Interviewer: How does the starting minibinder sit on its target, gluconokinase from Alphaproteobacteria?

The target is: MAVCRSMLLVVMGVSGSGKTTIAQALARRLGLVFQDADDFHSAANIARMKAGIALTAADRAPWLATIAAWAKKQAESGQGGVLACSLLRRLYREQVLTGVPDRRLIYLRVKADILRARLEHRSGHFMPASLLDSQLATLEEPADTEHALTVDAGQSPDAVVAEIIRRL

The starting design is: DEEERERLRKRLEKLFRDLMEYLEAQGDKEKIEWLRKQKEVVEKRFKERGYTKEVFKEAIEELIIFFPQ

Here is the predicted structure of the unmutated complex.
Amino acid sequence: MAVCRSMLLVVMGVSGSGKTTIAQALARRLGLVFQDADDFHSAANIARMKAGIALTAADRAPWLATIAAWAKKQAESGQGGVLACSLLRRLYREQVLTGVPDRRLIYLRVKADILRARLEHRSGHFMPASLLDSQLATLEEPADTEHALTVDAGQSPDAVVAEIIRRL
Amino acid sequence: DEEERERLRKRLEKLFRDLMEYLEAQGDKEKIEWLRKQKEVVEKRFKERGYTKEVFKEAIEELIIFFPQ
């Protein structure tokens, strides 16, 4: 549909929910560009981290503004896209999405025990379970007024993508 | 309210301890130094604004940038 090709999809969730995998697959299936919000942030924050400089609210504001500007540009141009962004807090969702036409918020919901199991099976860099627990404690699930498409992301990635496309 | 504040304080203290232990096991000196500085900033913010859910959530959002996934 022409609306789907111009739509901006925003995939949110905690670490381990599958945001990047699902967003990339959606972008491929729908012929849309994929964007990871972390790409807007990581270069400057990596440099500050290497310099031992703490991150503050003042450092977050430019990052959120960049994401919001990208989202608005993609929606207004009609190019659309699929954005992967944690967006755990409602305030940040409002900052990114306010004034963005023809967009859909997709919330990947996963039970904590499944998230923990996924984290333990990822070899290389284990994040401590307490960081996952803190993300879950920080998460403000979308309110009904946000009209999020909430999907059980305990399913396989293919099943999650198929469900999202069916319900769009 | 005071019980919730104490719970948030304890959760944050455990988180910083666990993250530090994780980074020390990795031998990642740059991230260890960053985490020390981040902890100081976050603790000062809590002392000035109190252990509220909002300040806790701000702190977690700052920390999760460290572990993009």

Designer: All structures and outcomes here are computed, with no experimental confirmation. The binder's first helix lies against target Pro128, Ser130 and Leu131, and its second follows the target's Met49 to Leu55 stretch. The third reaches target Arg60, Arg89 and the region from Ser134 to Glu140. This design is our first baseline, and any variant that improves on the baseline replaces it.

Interviewer: True or false: E54D strengthens binding.

Designer: False; predicted binding is essentially unchanged. In the binder's third helix, Glu54 forms a salt bridge with target Arg89, and the shorter aspartate still reaches it. The baseline keeps glutamate.

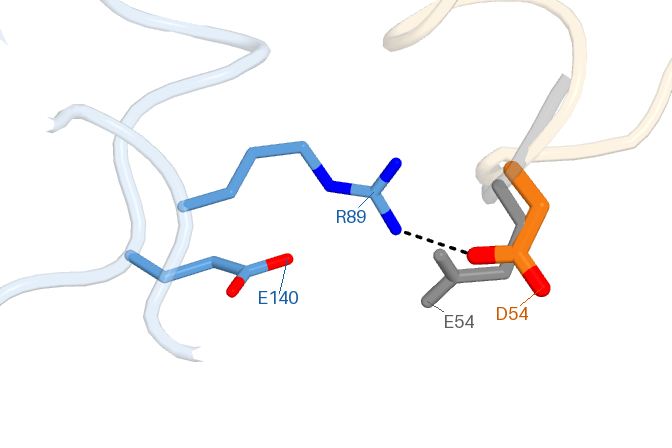
E54D, with the old side chain in gray, the new one in orange, and target Arg89 and Glu140 in blue. The close-ups each come from a single predicted structure, whose polar contacts are dashed; the text goes by what most predictions agree on, which may be fewer bonds.

Interviewer: Would K37F/E62V bind more weakly than the baseline, or more strongly?

Designer: More weakly, the prediction says. Binder Lys37 only grazes the target, but Glu62 rests against target Leu55 and Thr56 and pairs with Arg60. Valine cannot make that salt bridge, which may matter, though the variant has no reliable pose to inspect.

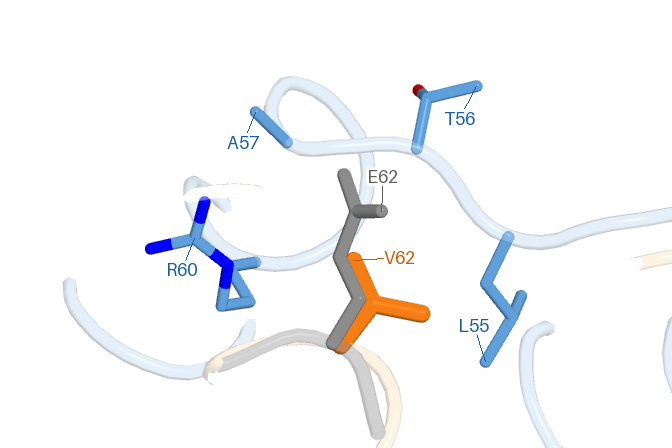
E62V beside target Leu55, Thr56 and Arg60.

Interviewer: What happens to binding with V41E/I60V?

Designer: It is predicted to rise, making this the baseline. On the second helix, Glu41 keeps valine's contact with target Ala54 and extends to Thr56. On the third, the smaller Val60 still meets target Ser134 and Gln135 but leaves Thr138. Glutamate's longer reach may help, but neither edit can take the credit alone.

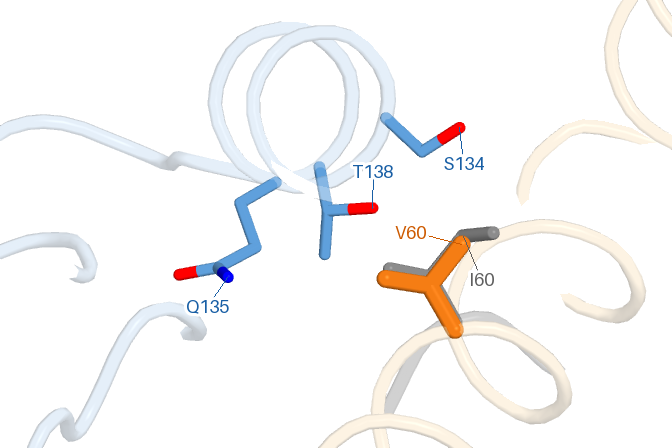
I60V against target Ser134, Gln135 and Thr138.

Interviewer: True or false: W34M/K57Q strengthens binding.

Designer: False; predicted binding is far weaker, with no dependable pose. Binder Trp34 lies against target Met49 and Leu55 and hydrogen-bonds to the Ile53 backbone, while binder Lys57 pairs with target Glu140. Methionine lacks the ring and its hydrogen-bond donor, and glutamine lacks the charge, so either loss could be responsible.

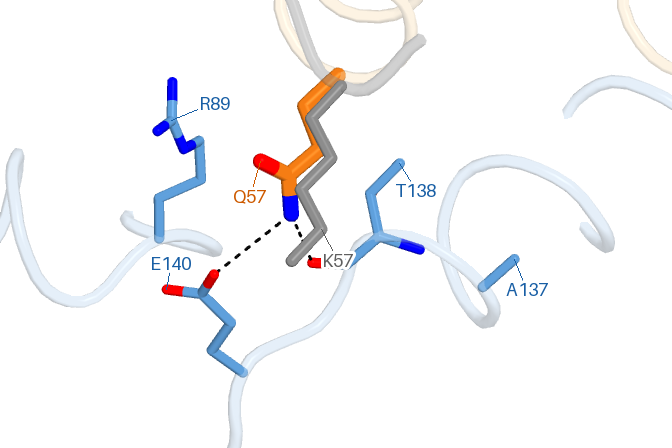
K57Q near target Arg89, Thr138 and Glu140.

Interviewer: Would R45K bind more weakly or more strongly?

Designer: Probably neither; the predictions are roughly equal, so the baseline stands. Binder Arg45, on the second helix, hydrogen-bonds to the backbone of target Leu55, whereas lysine finds no lasting partner. That bond appears dispensable.

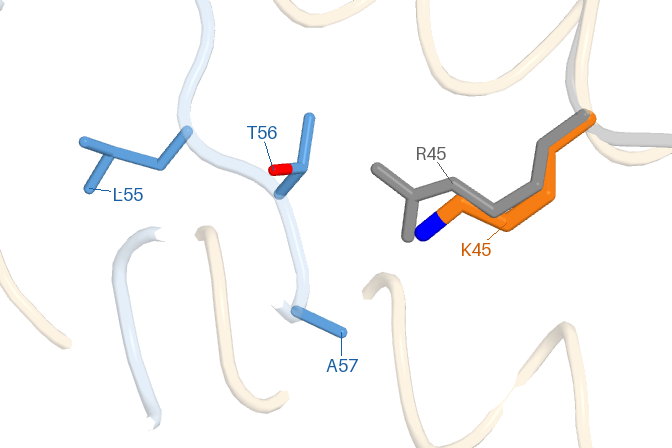
R45K beside target Leu55, Thr56 and Ala57.

Interviewer: What happens with L15M/E58K?

Designer: Predicted binding falls sharply, and the binder's placement becomes uncertain. Its Leu15 sits against target Ser130 and Leu131, while its Glu58 only brushes target Ala57 and Arg89. Flexible methionine may fit less well, or lysine may repel that arginine.

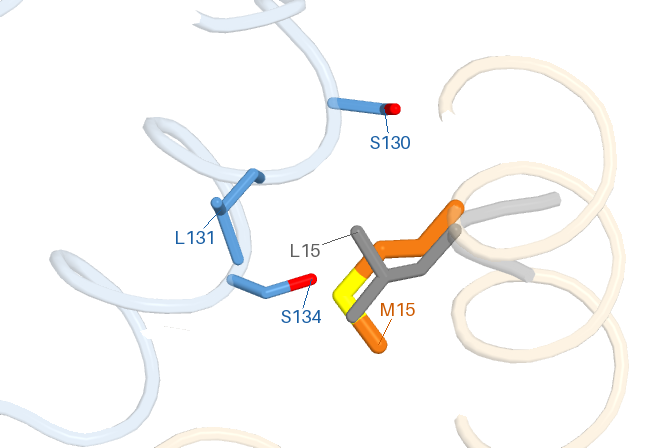
L15M near target Ser130, Leu131 and Ser134.

Interviewer: True or false: E30K/K37A improves binding.

Designer: False; modelled binding barely moves, and neither edit is kept. On the second helix, Lys30 leans on target Lys50, which glutamate hardly reached, and position 37 trades target Gly52 for Ala54. Neither original charge seems essential.

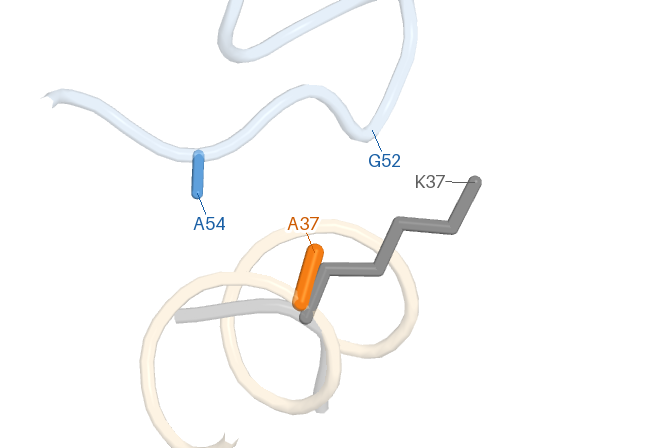
K37A beside target Gly52 and Ala54.

Interviewer: Would L15I/V60A be weaker or stronger than the baseline?

Designer: Much weaker, by prediction, and without a trustworthy pose. Isoleucine moves the branch point of the side chain facing target Ser130 and Leu131, and alanine offers less surface to target Ser134 and Gln135. Either could loosen the fit along this target helix.

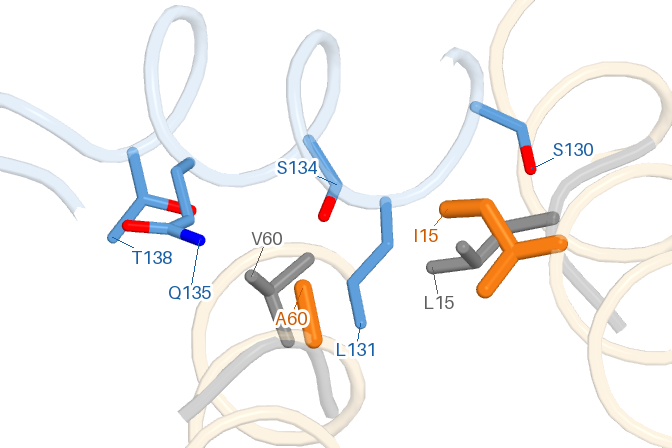
L15I/V60A along target Ser130, Leu131, Ser134 and Gln135.

Interviewer: What does E62S/F66H do to binding?

Designer: It is expected to drop steeply. In the baseline, Glu62 hydrogen-bonds to the backbone of target Ala57, and Phe66 covers target Met49 and Leu55. Serine may be too short, or histidine too polar for that greasy patch, but the pose is too uncertain to tell.

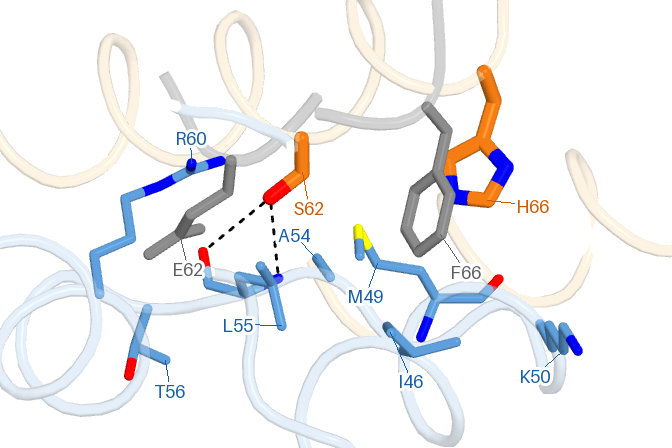
E62S/F66H near target Met49, Leu55, Thr56 and Arg60.

Interviewer: True or false: E61S strengthens binding.

Designer: True; predicted binding improves, and the edit joins the baseline. On the third helix, Glu61 simply rests against target Tyr92, whereas serine keeps the contact and adds a hydrogen bond to it. A small hydroxyl side chain seems to suit this spot better than a long acid.

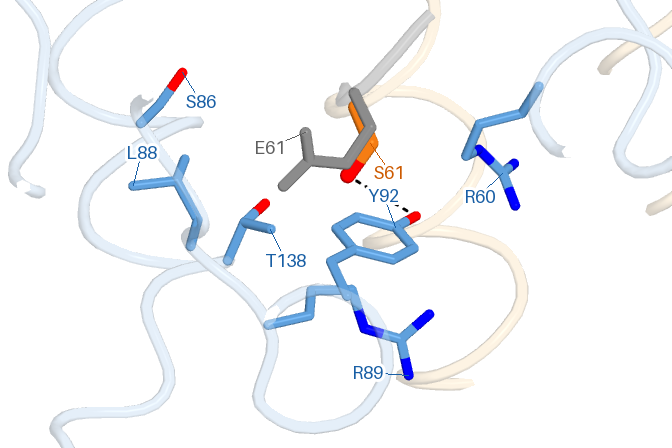
E61S among target Leu88, Arg89 and Tyr92.

Interviewer: Would R45W/E54D bind more weakly or more strongly?

Designer: Probably neither; it is computed to be about level, so the baseline stays. Binder Trp45 replaces the bond to target Leu55 with packing against Thr56, and binder Asp54 preserves the salt bridge with target Arg89. Position 45 again looks tolerant.

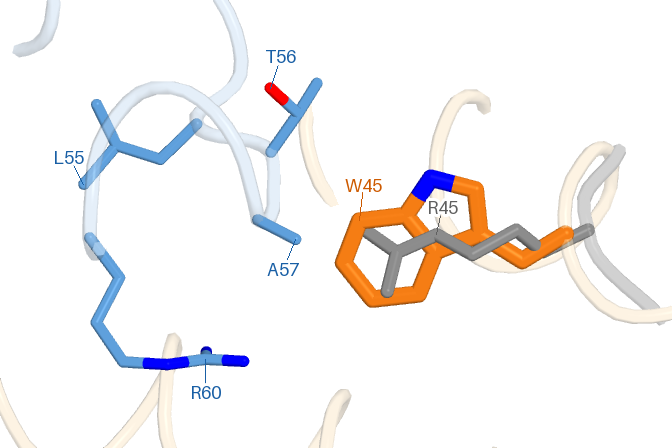
R45W beside target Leu55, Thr56 and Arg60.

Interviewer: What happens with W34M/E41V?

Designer: Predicted binding goes down a long way. Binder Met34 touches target Ile46 and Met49 but loses Leu55 and the bond to the Ile53 backbone, and binder Val41 gives up target Thr56. The binder's Arg11 and Leu15 also lose contacts, suggesting a wider shift. Both variants containing W34M fare badly, though neither isolates it.

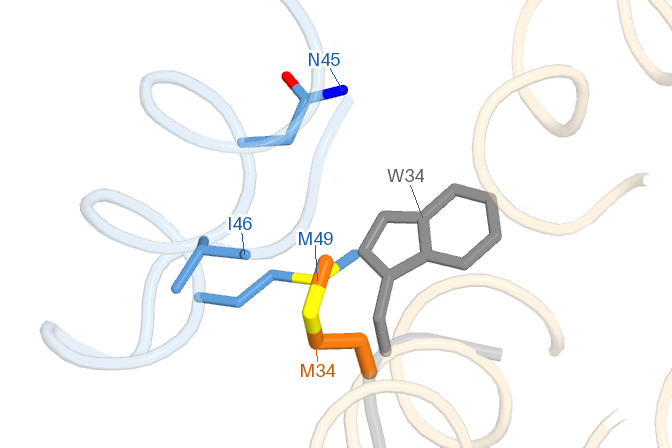
W34M near target Asn45, Ile46 and Met49, with the old binder overlaid on the new pose.

Interviewer: True or false: D18H/E54Q improves binding.

Designer: False; modelled binding gets much weaker. On the first helix, His18 retains aspartate's contacts with target Pro128 and Ser130, hydrogen bond included. Neutral Gln54, however, loses the salt bridge and scarcely reaches target Arg89, making that edit the likelier cause.

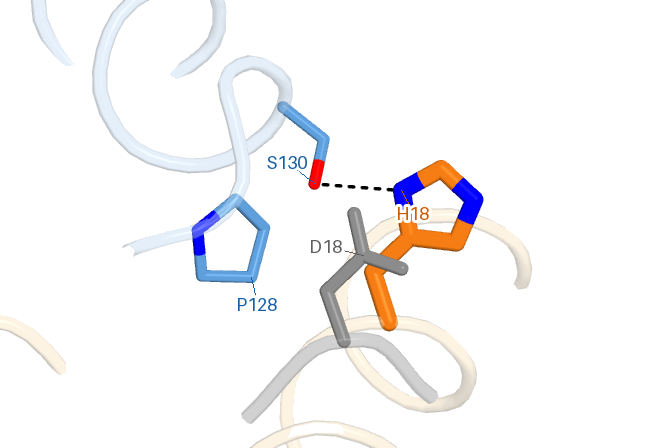
D18H against target Pro128 and Ser130.

Interviewer: Would I65M/P68G be weaker or stronger?

Designer: Stronger, according to the prediction, and both edits enter the baseline. Binder Met65 keeps isoleucine's contacts with target His41 and Leu55, extends to Asp59, Arg60 and Trp63, and bonds to His41 through its own backbone. Binder Gly68, like the proline, makes little contact, but neighbouring Gln69 gains backbone hydrogen bonds to target Lys19 and Asp38. Methionine's reach and a freer tail could both contribute.

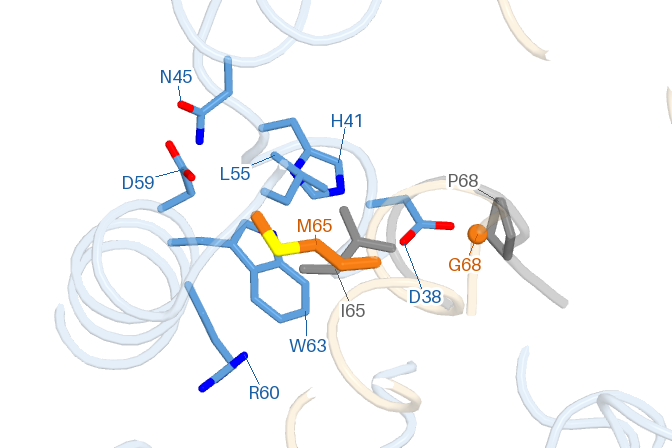
I65M/P68G near target Asp38, His41, Arg60 and Trp63.

Interviewer: What happens to binding with Y22S?

Designer: It is predicted to stay put, and tyrosine remains. On the first helix, Tyr22 lies across target His125, Phe126 and Pro128 and bonds to the His125 backbone. Serine loses that packing but bonds to the backbone of target Phe126, which may compensate.

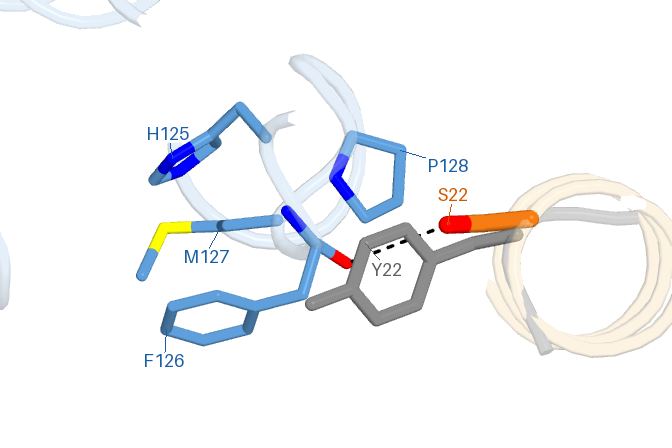
Y22S beside target His125, Phe126 and Pro128.

Interviewer: True or false: L15V/E41D strengthens binding.

Designer: False; predicted binding weakens. Binder Val15 still meets target Ser130 and Leu131, but the binder's Asp18, Leu19 and Tyr22 all lose some packing, and its Asp41 falls short of target Thr56. Shortening either side chain could account for the decline.

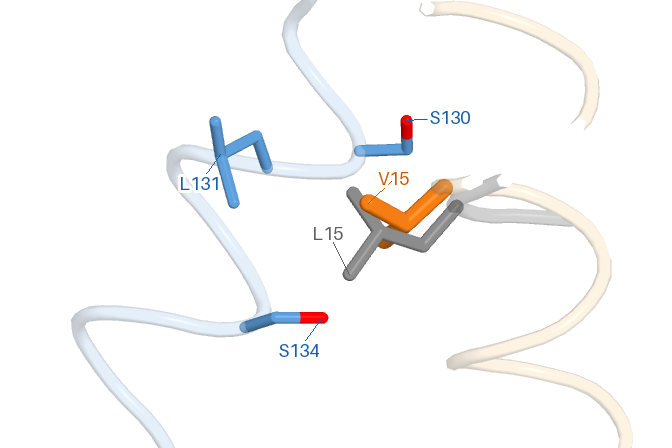
L15V against target Ser130, Leu131 and Ser134.

Interviewer: Would E54W bind more weakly or more strongly?

Designer: Far more weakly, the prediction says. Tryptophan lies against target Arg89 but cannot form glutamate's salt bridge, and binder Met65 loses its bond to target His41. Taken with the aspartate and glutamine variants, this suggests that negative charge is what counts here.

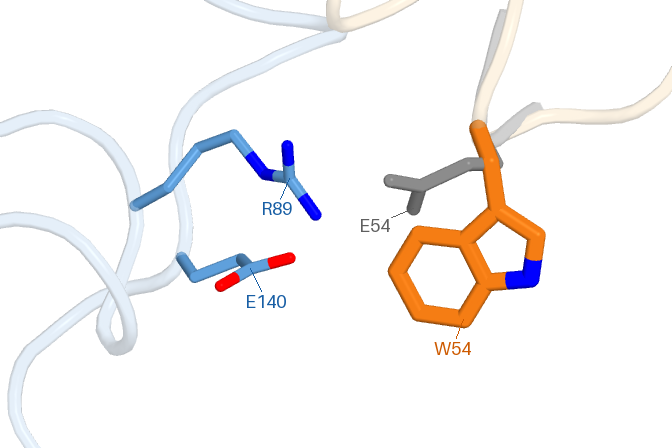
E54W near target Arg89 and Glu140.

Interviewer: What happens with L15I/K57H?

Designer: Computed binding drops sharply. Binder His57 hydrogen-bonds to target Arg89 and Thr138 but forfeits lysine's salt bridge with Glu140. Binder Ile15 keeps leucine's partners, though nearby Asp18 and Tyr22 lose some packing. The missing charge pair, a disturbed first helix, or both may explain it.

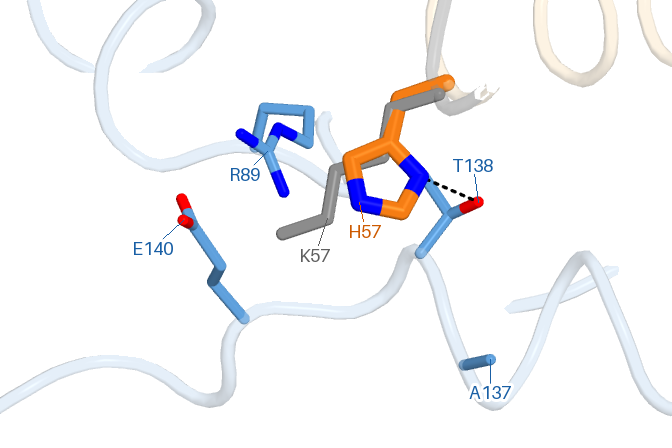
K57H among target Arg89, Thr138 and Glu140.

Interviewer: Which design is best overall?

Designer: The one carrying V41E/I60V/E61S/I65M/P68G. It is predicted to bind far better than the start, with a confidently modelled interface.

Its sequence is: DEEERERLRKRLEKLFRDLMEYLEAQGDKEKIEWLRKQKEEVEKRFKERGYTKEVFKEAVSELIMFFGQ

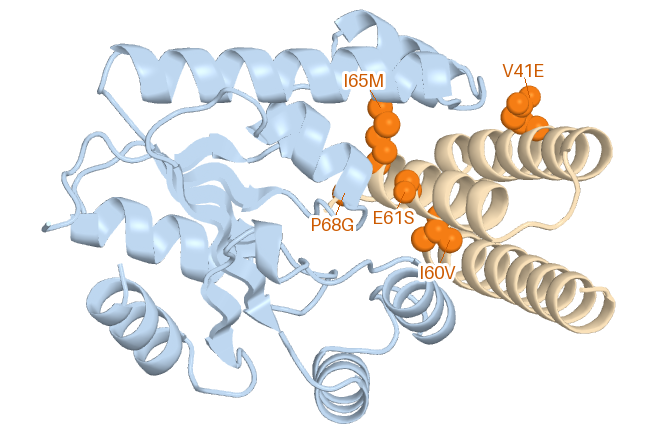
The final complex, with the target in pale blue, the binder in pale orange and the changed side chains as orange spheres.

Interviewer: So what does this target want from a binder?

Designer: On the binder's third helix, the predictions favor an acid at 54 for target Arg89 and a small hydrogen-bonding serine at 61 for target Tyr92. Single edits support both. Paired edits suggest a positive lysine at 57 for target Glu140, glutamate at 41 reaching target Thr56 together with valine at 60, and a long, flexible methionine at 65 reaching target Trp63 together with glycine at 68.

The predictions also favor keeping the binder's Leu15 against target Leu131, its aromatic Trp34 and Phe66 against target Met49, and its Glu62 near target Arg60, although none is edited alone. Binder positions 22, 30 and 45 look more forgiving. The changes to avoid are removing the charges at 54 and 57, even when new contacts replace the salt bridges, and shrinking or reshaping the hydrophobic side chains at 15, 34 and 66.